A nanobody against a YokE-like PH domain-containing protein

The starting design is a 119-residue nanobody that sits across the strands and N-terminal segment of its target, a YokE-like PH domain-containing protein, using all three CDR loops. Every structure and binding outcome here is computed, and none has been measured.

Target sequence: MAEPEFSARGVRIERWPRSLTRAGQVLIQDGRLALLTSYGRVIDSAPLRAVRTAKPWFAGSGSAVATVNGIRYRLTMGQPGRRPDATALAGRFMDTVSRASHTKT

Starting design: EVQLVESGGGLVQPGGSLTLSCAASGSDFLVNSMAWYRQAPGKKRELVAGIFFFGKTEYMDSVKGRFTISRDNAKNSVYLQMNSLRAEDTAVYYCAALALISNPNRHYWGQGTLVTVSS

Here is the predicted structure of the unmutated complex.
Amino acid sequence: MAEPEFSARGVRIERWPRSLTRAGQVLIQDGRLALLTSYGRVIDSAPLRAVRTAKPWFAGSGSAVATVNGIRYRLTMGQPGRRPDATALAGRFMDTVSRASHTKT
Amino acid sequence: EVQLVESGGGLVQPGGSLTLSCAASGSDFLVNSMAWYRQAPGKKRELVAGIFFFGKTEYMDSVKGRFTISRDNAKNSVYLQMNSLRAEDTAVYYCAALALISNPNRHYWGQGTLVTVSS
Repeated sequence: MAEPEFSARGVRIERWPRSLTRAGQVLIQDGRLALLTSYGRVIDSAPLRAVRTAKPWFAGSGSAVATVNGIRYRLTMGQPGRRPDATALAGRFMDTVSRASHTKT
Repeated sequence: EVQLVESGGGLVQPGGSLTLSCAASGSDFLVNSMAWYRQAPGKKRELVAGIFFFGKTEYMDSVKGRFTISRDNAKNSVYLQMNSLRAEDTAVYYCAALALISNPNRHYWGQGTLVTVSS
């Protein structure tokens, strides 16, 4: 069974302006992104070609912004002092989305 | 940690049907992929069918059209509907999952369930 393109647990998922999942999950598999609650319920999902991502201007390392179905989410992989791989995870997430967008065109 | 428990194996006549079930249990995990493998005596373990989180499936050629894999993400469960069974389908069937507790993803295996197709 092939590895997913990306997976992470313990991701803080903030939907502006009012929604927060403190320990959500992020999965990219078979060209689709899923944002999940801690117990695995889908918050939102879309094909990667319909997802945009950016590094947040004011966020610390370990965060990414993803626009999914027109909704902006801030994904916080962790604080580097509490989760040493948080910066790498955020970078890998953004790279994974970018690669899929380029291969689609 | 993740535990996989299979059920549904047994003895069946050629042309018969069986449904295999497997549930992943434990705490604080994400199951991204689930699959059924089988191993006949003296043969290598082979992928029978796999299913992704969003439902994309794959099948080995010899079972395509006869077997159907499905999953219930709410229950972390996978099923294999086996129809038109043949003697060559006799094997121990293993449930497998690719799951994340913490990086990296790991493969988890059930103990197996025996399917015997015999007249």

Numbering runs sequentially along each chain, with no antibody scheme, and residues belong to the binder unless marked as the target's. In CDR2, Phe52, Phe53 and Phe54 cover the strand surface around target Leu27, Gln29 and Ala34, while Lys56 pairs with target Asp30. CDR1 lies alongside, with Asn32 against target Pro4 and Leu27 and Asp28 paired with target Arg9. CDR3 rests Leu98 on target Glu3 and Leu100 along target Ser7 to Arg9. This design is the current lead as the steps begin.

Step 1. Introducing L30W/K56R is predicted to leave binding about the same. Trp30 gives up the leucine's contact with target Arg9, but reaches target Leu27 and Leu36 and hydrogen-bonds to target Gln25. Arg56 keeps the salt bridge to target Asp30. Phe52 and Phe54 lose some packing, which may offset what the larger ring gains. Neither substitution is kept.

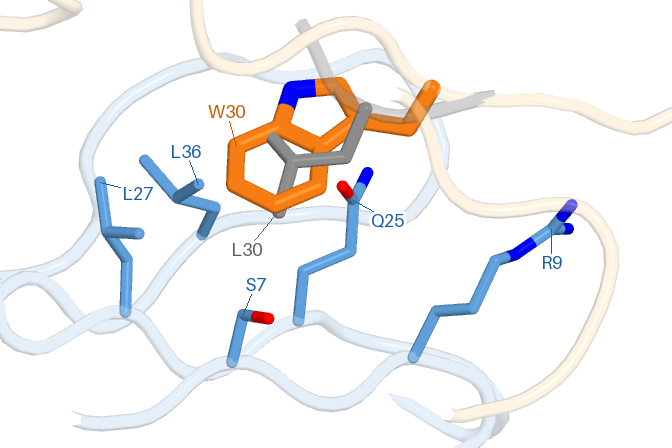
L30W near target Arg9, Gln25, Leu27 and Leu36, with the old side chain in gray, the new one in orange and target residues in blue. In every panel, a dashed line is a polar contact in that particular model; the text goes by what most predictions agree on, which may be fewer bonds.

Step 2. One would expect the F53M/L98N variant to bind far more weakly than the current lead. It has no reliable pose, so only the old contacts offer clues. Phe53 covers a hydrophobic patch of target Leu27, Leu36 and Val42, which flexible methionine may fill poorly, and asparagine may not replace the packing of Leu98 against target Glu3. Both are dropped.

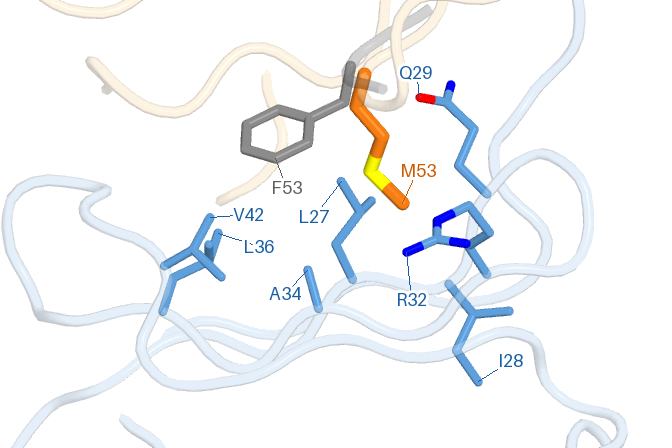
F53M, overlaid on the earlier pose, near target Leu27, Leu36 and Val42.

Step 3. By the model's reckoning, F53S/N105K is a far weaker binder than the current lead, and it is set aside. Its placement is uncertain, but serine is probably too small and polar to cover the patch under Phe53. In CDR3, lysine also replaces an asparagine that hydrogen-bonds to target Ser7, so either change could contribute.

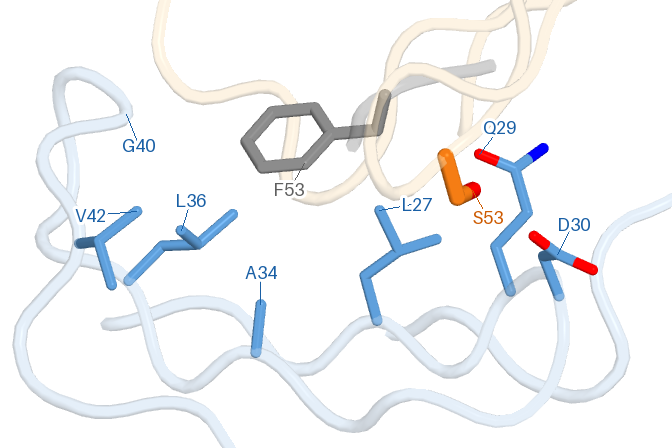
F53S, overlaid on the earlier pose, near target Leu27, Gln29 and Leu36.

Step 4. The predicted interface after F53Y/K56L is plausibly less stable, and the lead is unchanged. Tyrosine keeps the ring but may bring a hydroxyl onto hydrophobic target surface, while leucine cannot form the salt bridge that Lys56 makes with target Asp30. With no dependable pose, both explanations remain tentative.

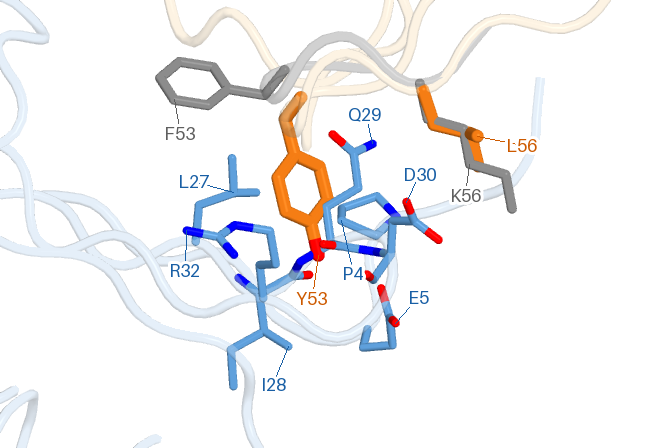
F53Y/K56L, overlaid on the earlier pose, near target Leu27, Gln29 and Asp30.

Step 5. The computed binding verdict on F52K/I101Y is steady. Phe52 rests against target Gln29 and Asp30, whereas Lys52 keeps the former contact and forms salt bridges with target Glu5 and Asp30. Tyr101 packs against target Ala8 and Arg9 in place of a backbone hydrogen bond to that arginine. The pose shifts and CDR1 loses some contacts, perhaps cancelling the benefit of matching charges. The pair is not kept.

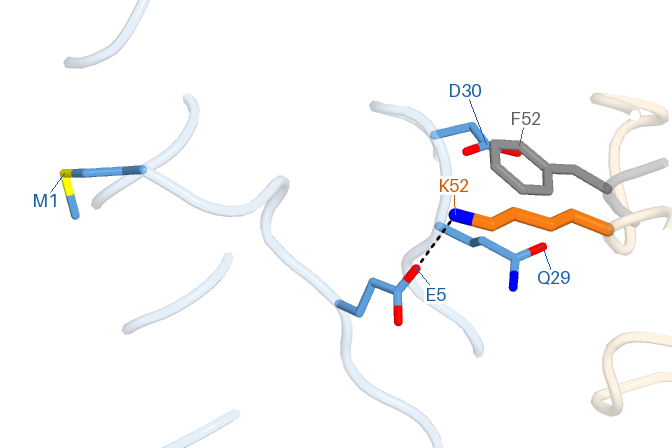
F52K beside target Glu5, Gln29 and Asp30.

Step 6. Introducing E58K/N105L is predicted to lower binding, so both are dropped. Leucine has no polar side chain to stand in for Asn105 in its hydrogen bond with target Ser7. Glu58, in CDR2, has no consistent target contact and the variant cannot be placed reliably, so the contacts say nothing about the charge reversal.

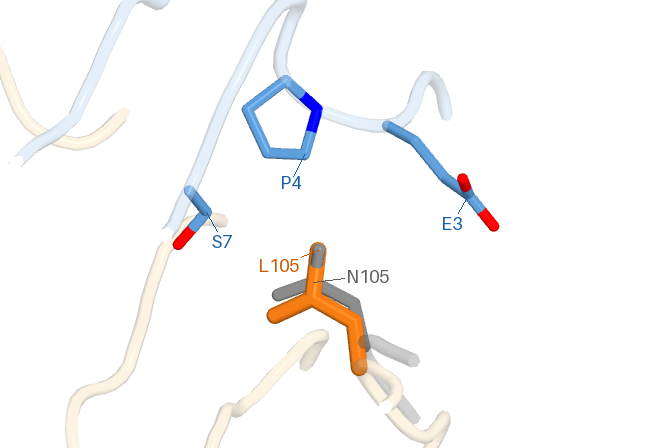
N105L near target Glu3, Pro4 and Ser7.

Step 7. One would expect L30F/L100V to bind more weakly than the current lead, which stays. Both leucines touch target Arg9, with Leu30 also meeting target Gln25 and Leu100 following target Ser7 and Ala8. The shorter, beta-branched valine may not span that strand, and phenylalanine may fit awkwardly, though the variant's pose is too uncertain to tell.

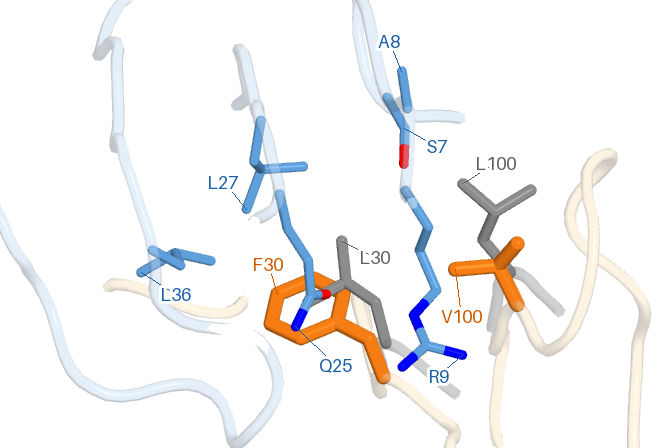
L30F/L100V near target Ser7, Ala8, Arg9 and Gln25.

Step 8. The model rates S33D/N105I a far weaker binder than the current lead, and it goes no further. Ser33, in CDR1, touches target Met1 and hydrogen-bonds to target Gln29, a setting where a charged aspartate could be costly to bury. Isoleucine, like the earlier replacements of Asn105, probably forfeits the bond to target Ser7. No trustworthy pose confirms either idea.

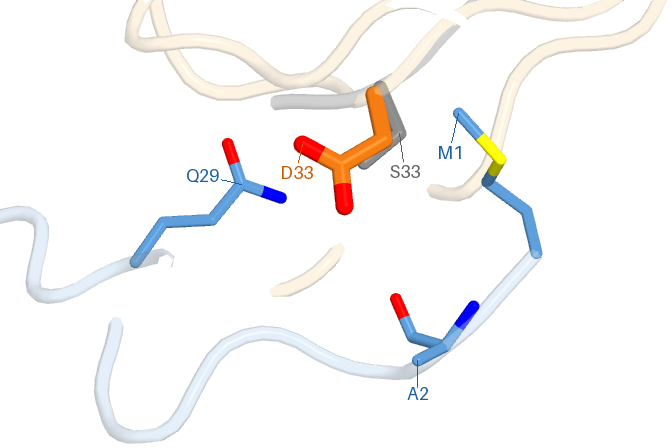
S33D, overlaid on the earlier pose, near target Met1, Ala2 and Gln29.

Step 9. After N32Y/I101E, the modelled interface is plausibly far less stable. Asn32 lies against target Pro4 and Leu27, where a tyrosine ring may be too bulky. Ile101 bonds to target Arg9 through its backbone, which glutamate could also do in principle, so that substitution's part is unclear. The variant finds no convincing pose and is discarded.

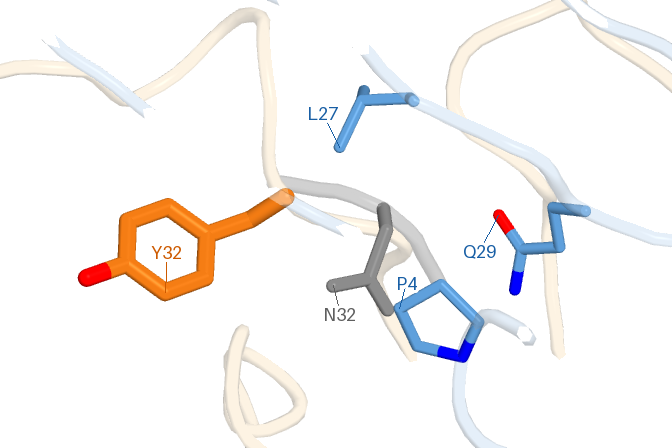
N32Y beside target Pro4, Leu27 and Gln29.

Step 10. The computed binding verdict on N32I/G50R is greatly improved, and the variant becomes the current lead. Ile32 meets the same target Pro4 and Leu27 as the asparagine, but offers these nonpolar residues a hydrocarbon surface in place of an amide. In CDR2, Arg50 only grazes target Met1 and Ala2, where glycine has no steady contact. Nearby packing rearranges, with Leu30 moving from target Arg9 to target Leu36 and His107 reaching target Met1. The hydrophobic match is an appealing explanation, though neither substitution is tested alone.

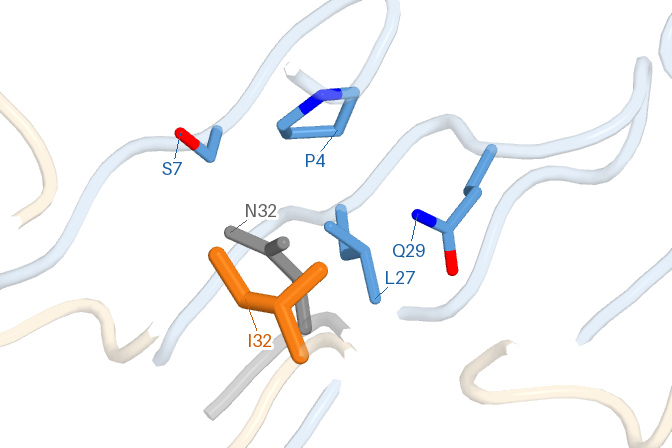
N32I beside target Pro4, Ser7, Leu27 and Gln29.

Step 11. Introducing D28W/K56R is predicted to raise binding, and both are carried forward. Trp28 exchanges a backbone hydrogen bond to target Arg9 for packing against target Tyr39, an aromatic loop residue. Lys56 by now only touches target Asp30, and Arg56 restores the salt bridge. These gains appear to outweigh the lost bonds, which include that of Ser33 to target Gln29.

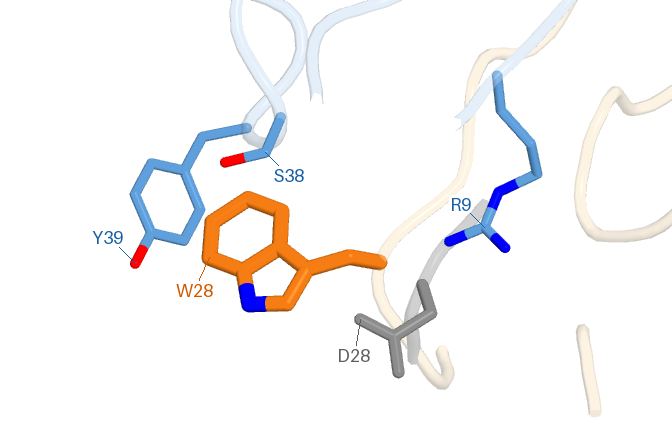
D28W near target Arg9, Ser38 and Tyr39.

Step 12. One would expect W28D/I101V to bind about as tightly as the current lead, which stays. Asp28 loses the contact with target Tyr39 and only brushes target Arg9, while Val101 keeps the backbone bond to that arginine. The tryptophan therefore seems dispensable. That hints at a role for Arg56 in step 11, although the same substitution brings no net gain in step 1.

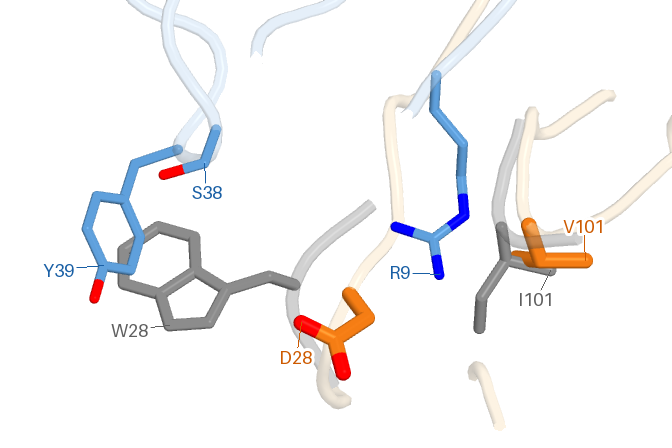
W28D/I101V near target Arg9, Ser38 and Tyr39.

Step 13. By the model's reckoning, A97Y/L98F/N103Y is a stronger binder, and it becomes the current lead. All three lie in CDR3. Tyr97, like the alanine, makes no lasting target contact, and Phe98 takes over the packing against target Glu3. Where Asn103 scarcely reaches target Asp85, Tyr103 hydrogen-bonds to the backbone of target Ser7 and rests on target Leu89 in a helix. Asn105 loses its bond to that serine, and CDR1 sheds some packing. Tyr103 shows the most visible gain, but the credit belongs to the set.

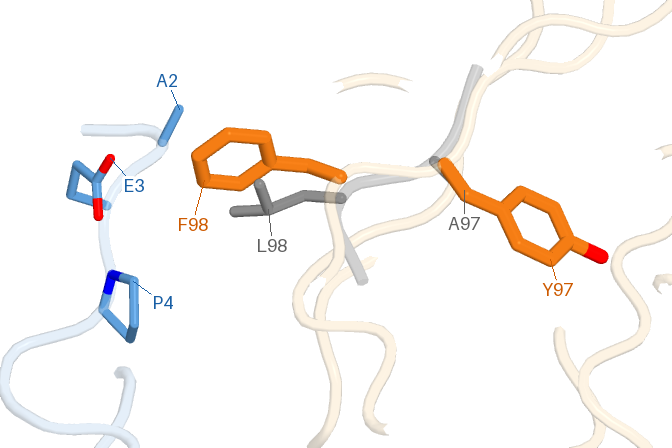
A97Y/L98F near target Ala2, Glu3 and Pro4.

Step 14. The predicted interface after W28D/S102G is plausibly as stable as before, and the lead is unchanged. Trp28 now lies against target Gln25, Ser38 and Tyr39, and aspartate trades that packing for a backbone hydrogen bond to target Arg9. Neither serine nor glycine at CDR3 position 102 engages the target steadily. Position 28 seems to have two comparable ways of sitting.

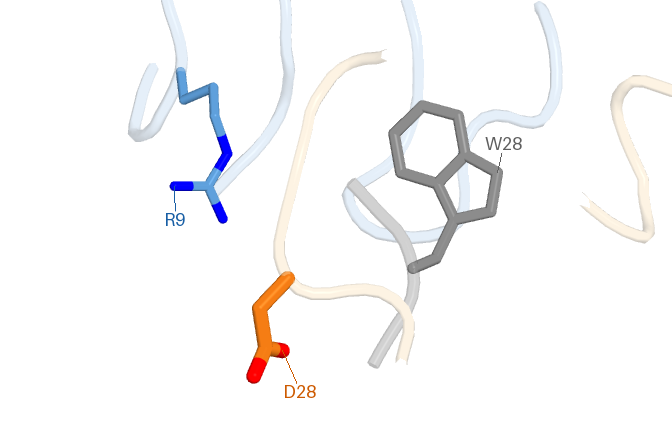
W28D near target Arg9, with the old binder overlaid on the new pose.

Step 15. The computed binding verdict on F54W/F98I is much worse, and both are dropped. Phe54 lies on target Arg32 and Ala34, a site that may not accommodate tryptophan's larger ring system. Beta-branched isoleucine may also reach target Glu3 less easily than phenylalanine or leucine does. Both readings rest on the lead's structure, since the variant's pose is unresolved.

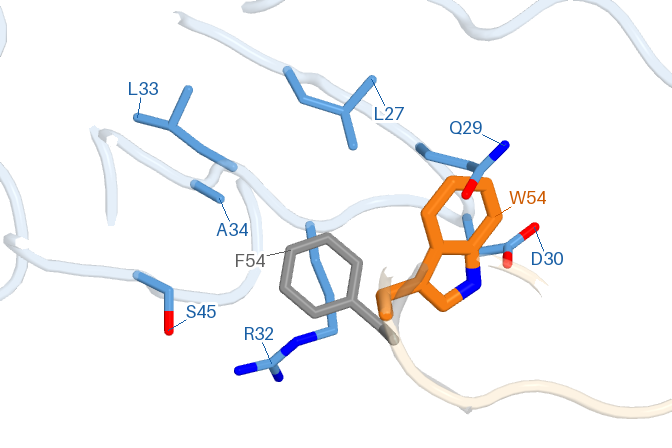
F54W, overlaid on the earlier pose, near target Arg32, Leu33 and Ala34.

Step 16. Introducing F98L/Y103A is expected to leave binding essentially intact. Leu98 keeps the contact with target Glu3 and adds target Ala2, while Ala103 loses the tyrosine's hold on target Ser7 and Leu89. Either that hold matters less than it appears to, or the leucine compensates, so the contacts do not fully explain the gain in step 13. The lead keeps Phe98 and Tyr103.

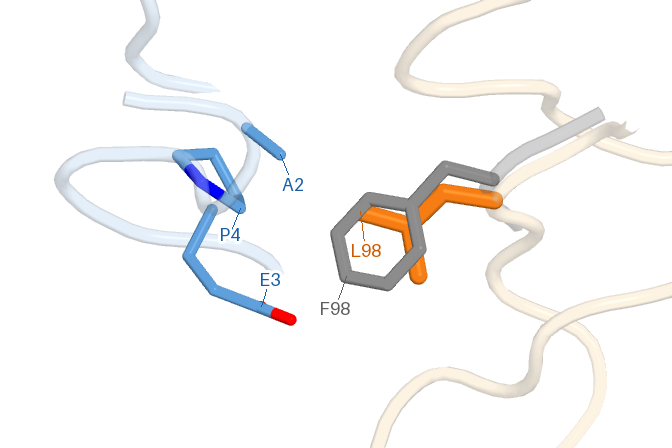
F98L beside target Ala2, Glu3 and Pro4.

Step 17. One would expect I32G/F98R/I101E to bind more weakly than the current lead, and it is set aside. Gly32 loses the packing against target Pro4 and a backbone bond to target Gln29. Arg98 leaves target Glu3 despite their opposite charges, while Glu101 swaps its backbone bond to target Arg9 for a salt bridge. The pose shifts, bringing Phe29 onto target Tyr39 but loosening Phe53 and Leu100, and the new contacts apparently fail to repay those losses.

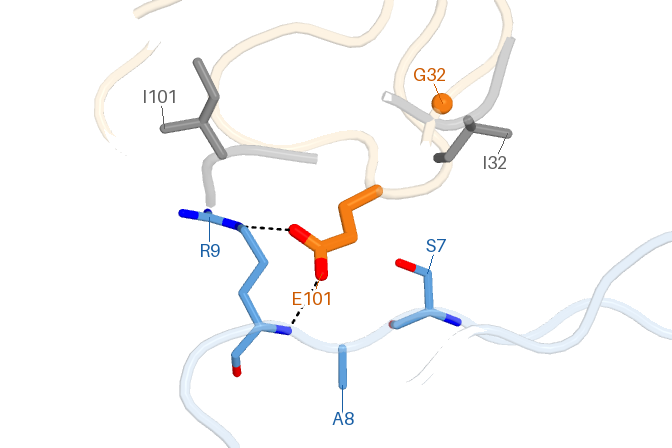
I32G/I101E with target Ser7, Ala8 and Arg9, the old binder overlaid on the new pose.

Step 18. The model rates I32P/F53L a far weaker binder than the current lead, which stays. Pro32 keeps the isoleucine's contacts and adds target Leu27. Leu53 retains target Leu27 and the backbone bond to target Gln29, but no longer covers target Ala34 or Leu36, and hydrogen bonds in CDR3 rearrange. Poorer coverage would fit the other results at position 53, although proline may also strain CDR1.

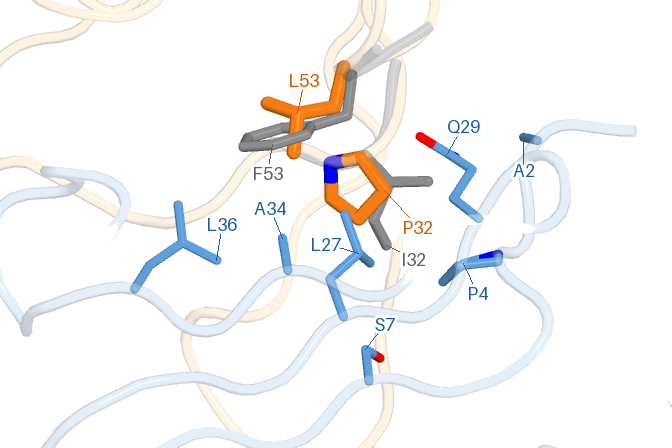
I32P/F53L near target Pro4, Leu27, Gln29, Ala34 and Leu36.

Step 19. After F54M/F98V, the modelled interface is plausibly less stable, and neither substitution is kept. Met54 holds on to target Arg32 and Ala34 and adds target Leu27 and Gln29, including a backbone bond to the latter. The short Val98 loses target Glu3. That loss, or the exchange of a rigid ring for a flexible chain at position 54, may outweigh the added contacts.

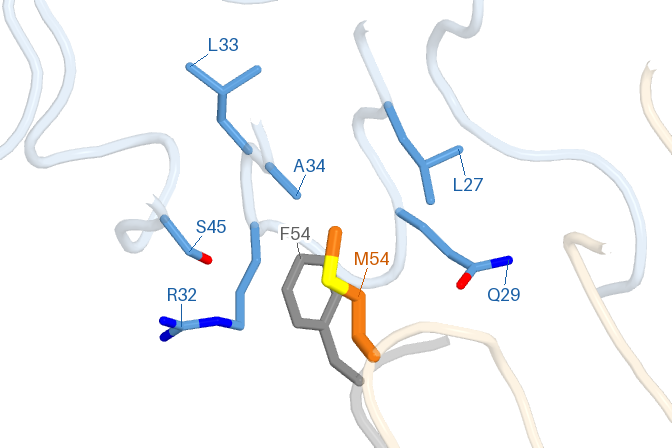
F54M beside target Leu27, Gln29, Arg32 and Ala34.

The best design of the series is the lead from step 13. It carries D28W/N32I/G50R/K56R/A97Y/L98F/N103Y, has a confidently modelled interface and is predicted to bind far better than the starting design.

Final design: EVQLVESGGGLVQPGGSLTLSCAASGSWFLVISMAWYRQAPGKKRELVARIFFFGRTEYMDSVKGRFTISRDNAKNSVYLQMNSLRAEDTAVYYCAYFALISYPNRHYWGQGTLVTVSS

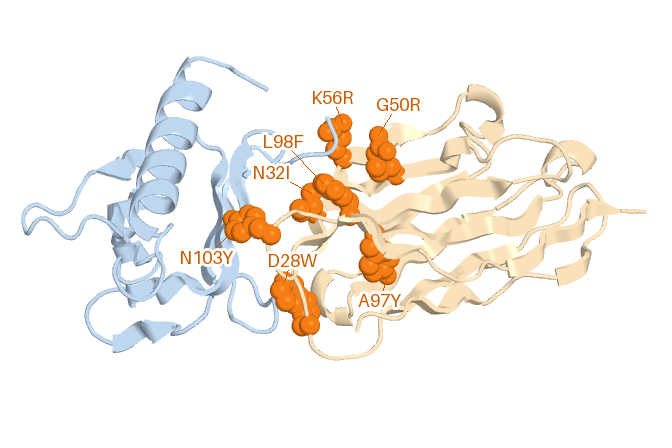
The final complex, with the target in pale blue, the binder in pale orange and side chains that differ from the start as orange spheres.

The predictions favor a hydrophobic core laid over the target's strands. Phe53 covers target Leu27, Ala34 and Leu36, Phe54 lies on target Arg32 and Ala34, and Ile32 meets target Pro4, with backbone bonds from positions 32 and 53 to target Gln29. Every variant that replaces either phenylalanine fares worse, and the largest gain comes with Ile32 and Arg50 together. Because substitutions always come in groups, these single-position preferences are inferences.

Around the core, the predictions favor a positive side chain at position 56 for target Asp30, leucine or phenylalanine at 98 against target Glu3, leucine at 100 along target Ser7 to Arg9, and a hydrogen-bonding asparagine at 105. Tyr97 is worth retaining, though no contact explains its role. Positions 28, 52, 102 and 103 look more tolerant, and 101 accepts valine or tyrosine. The changes to avoid, on this computed evidence, are any replacement of Phe53 or Phe54, tyrosine, glycine or proline at 32, aspartate at 33, polar or beta-branched residues at 98, and glutamate at 101.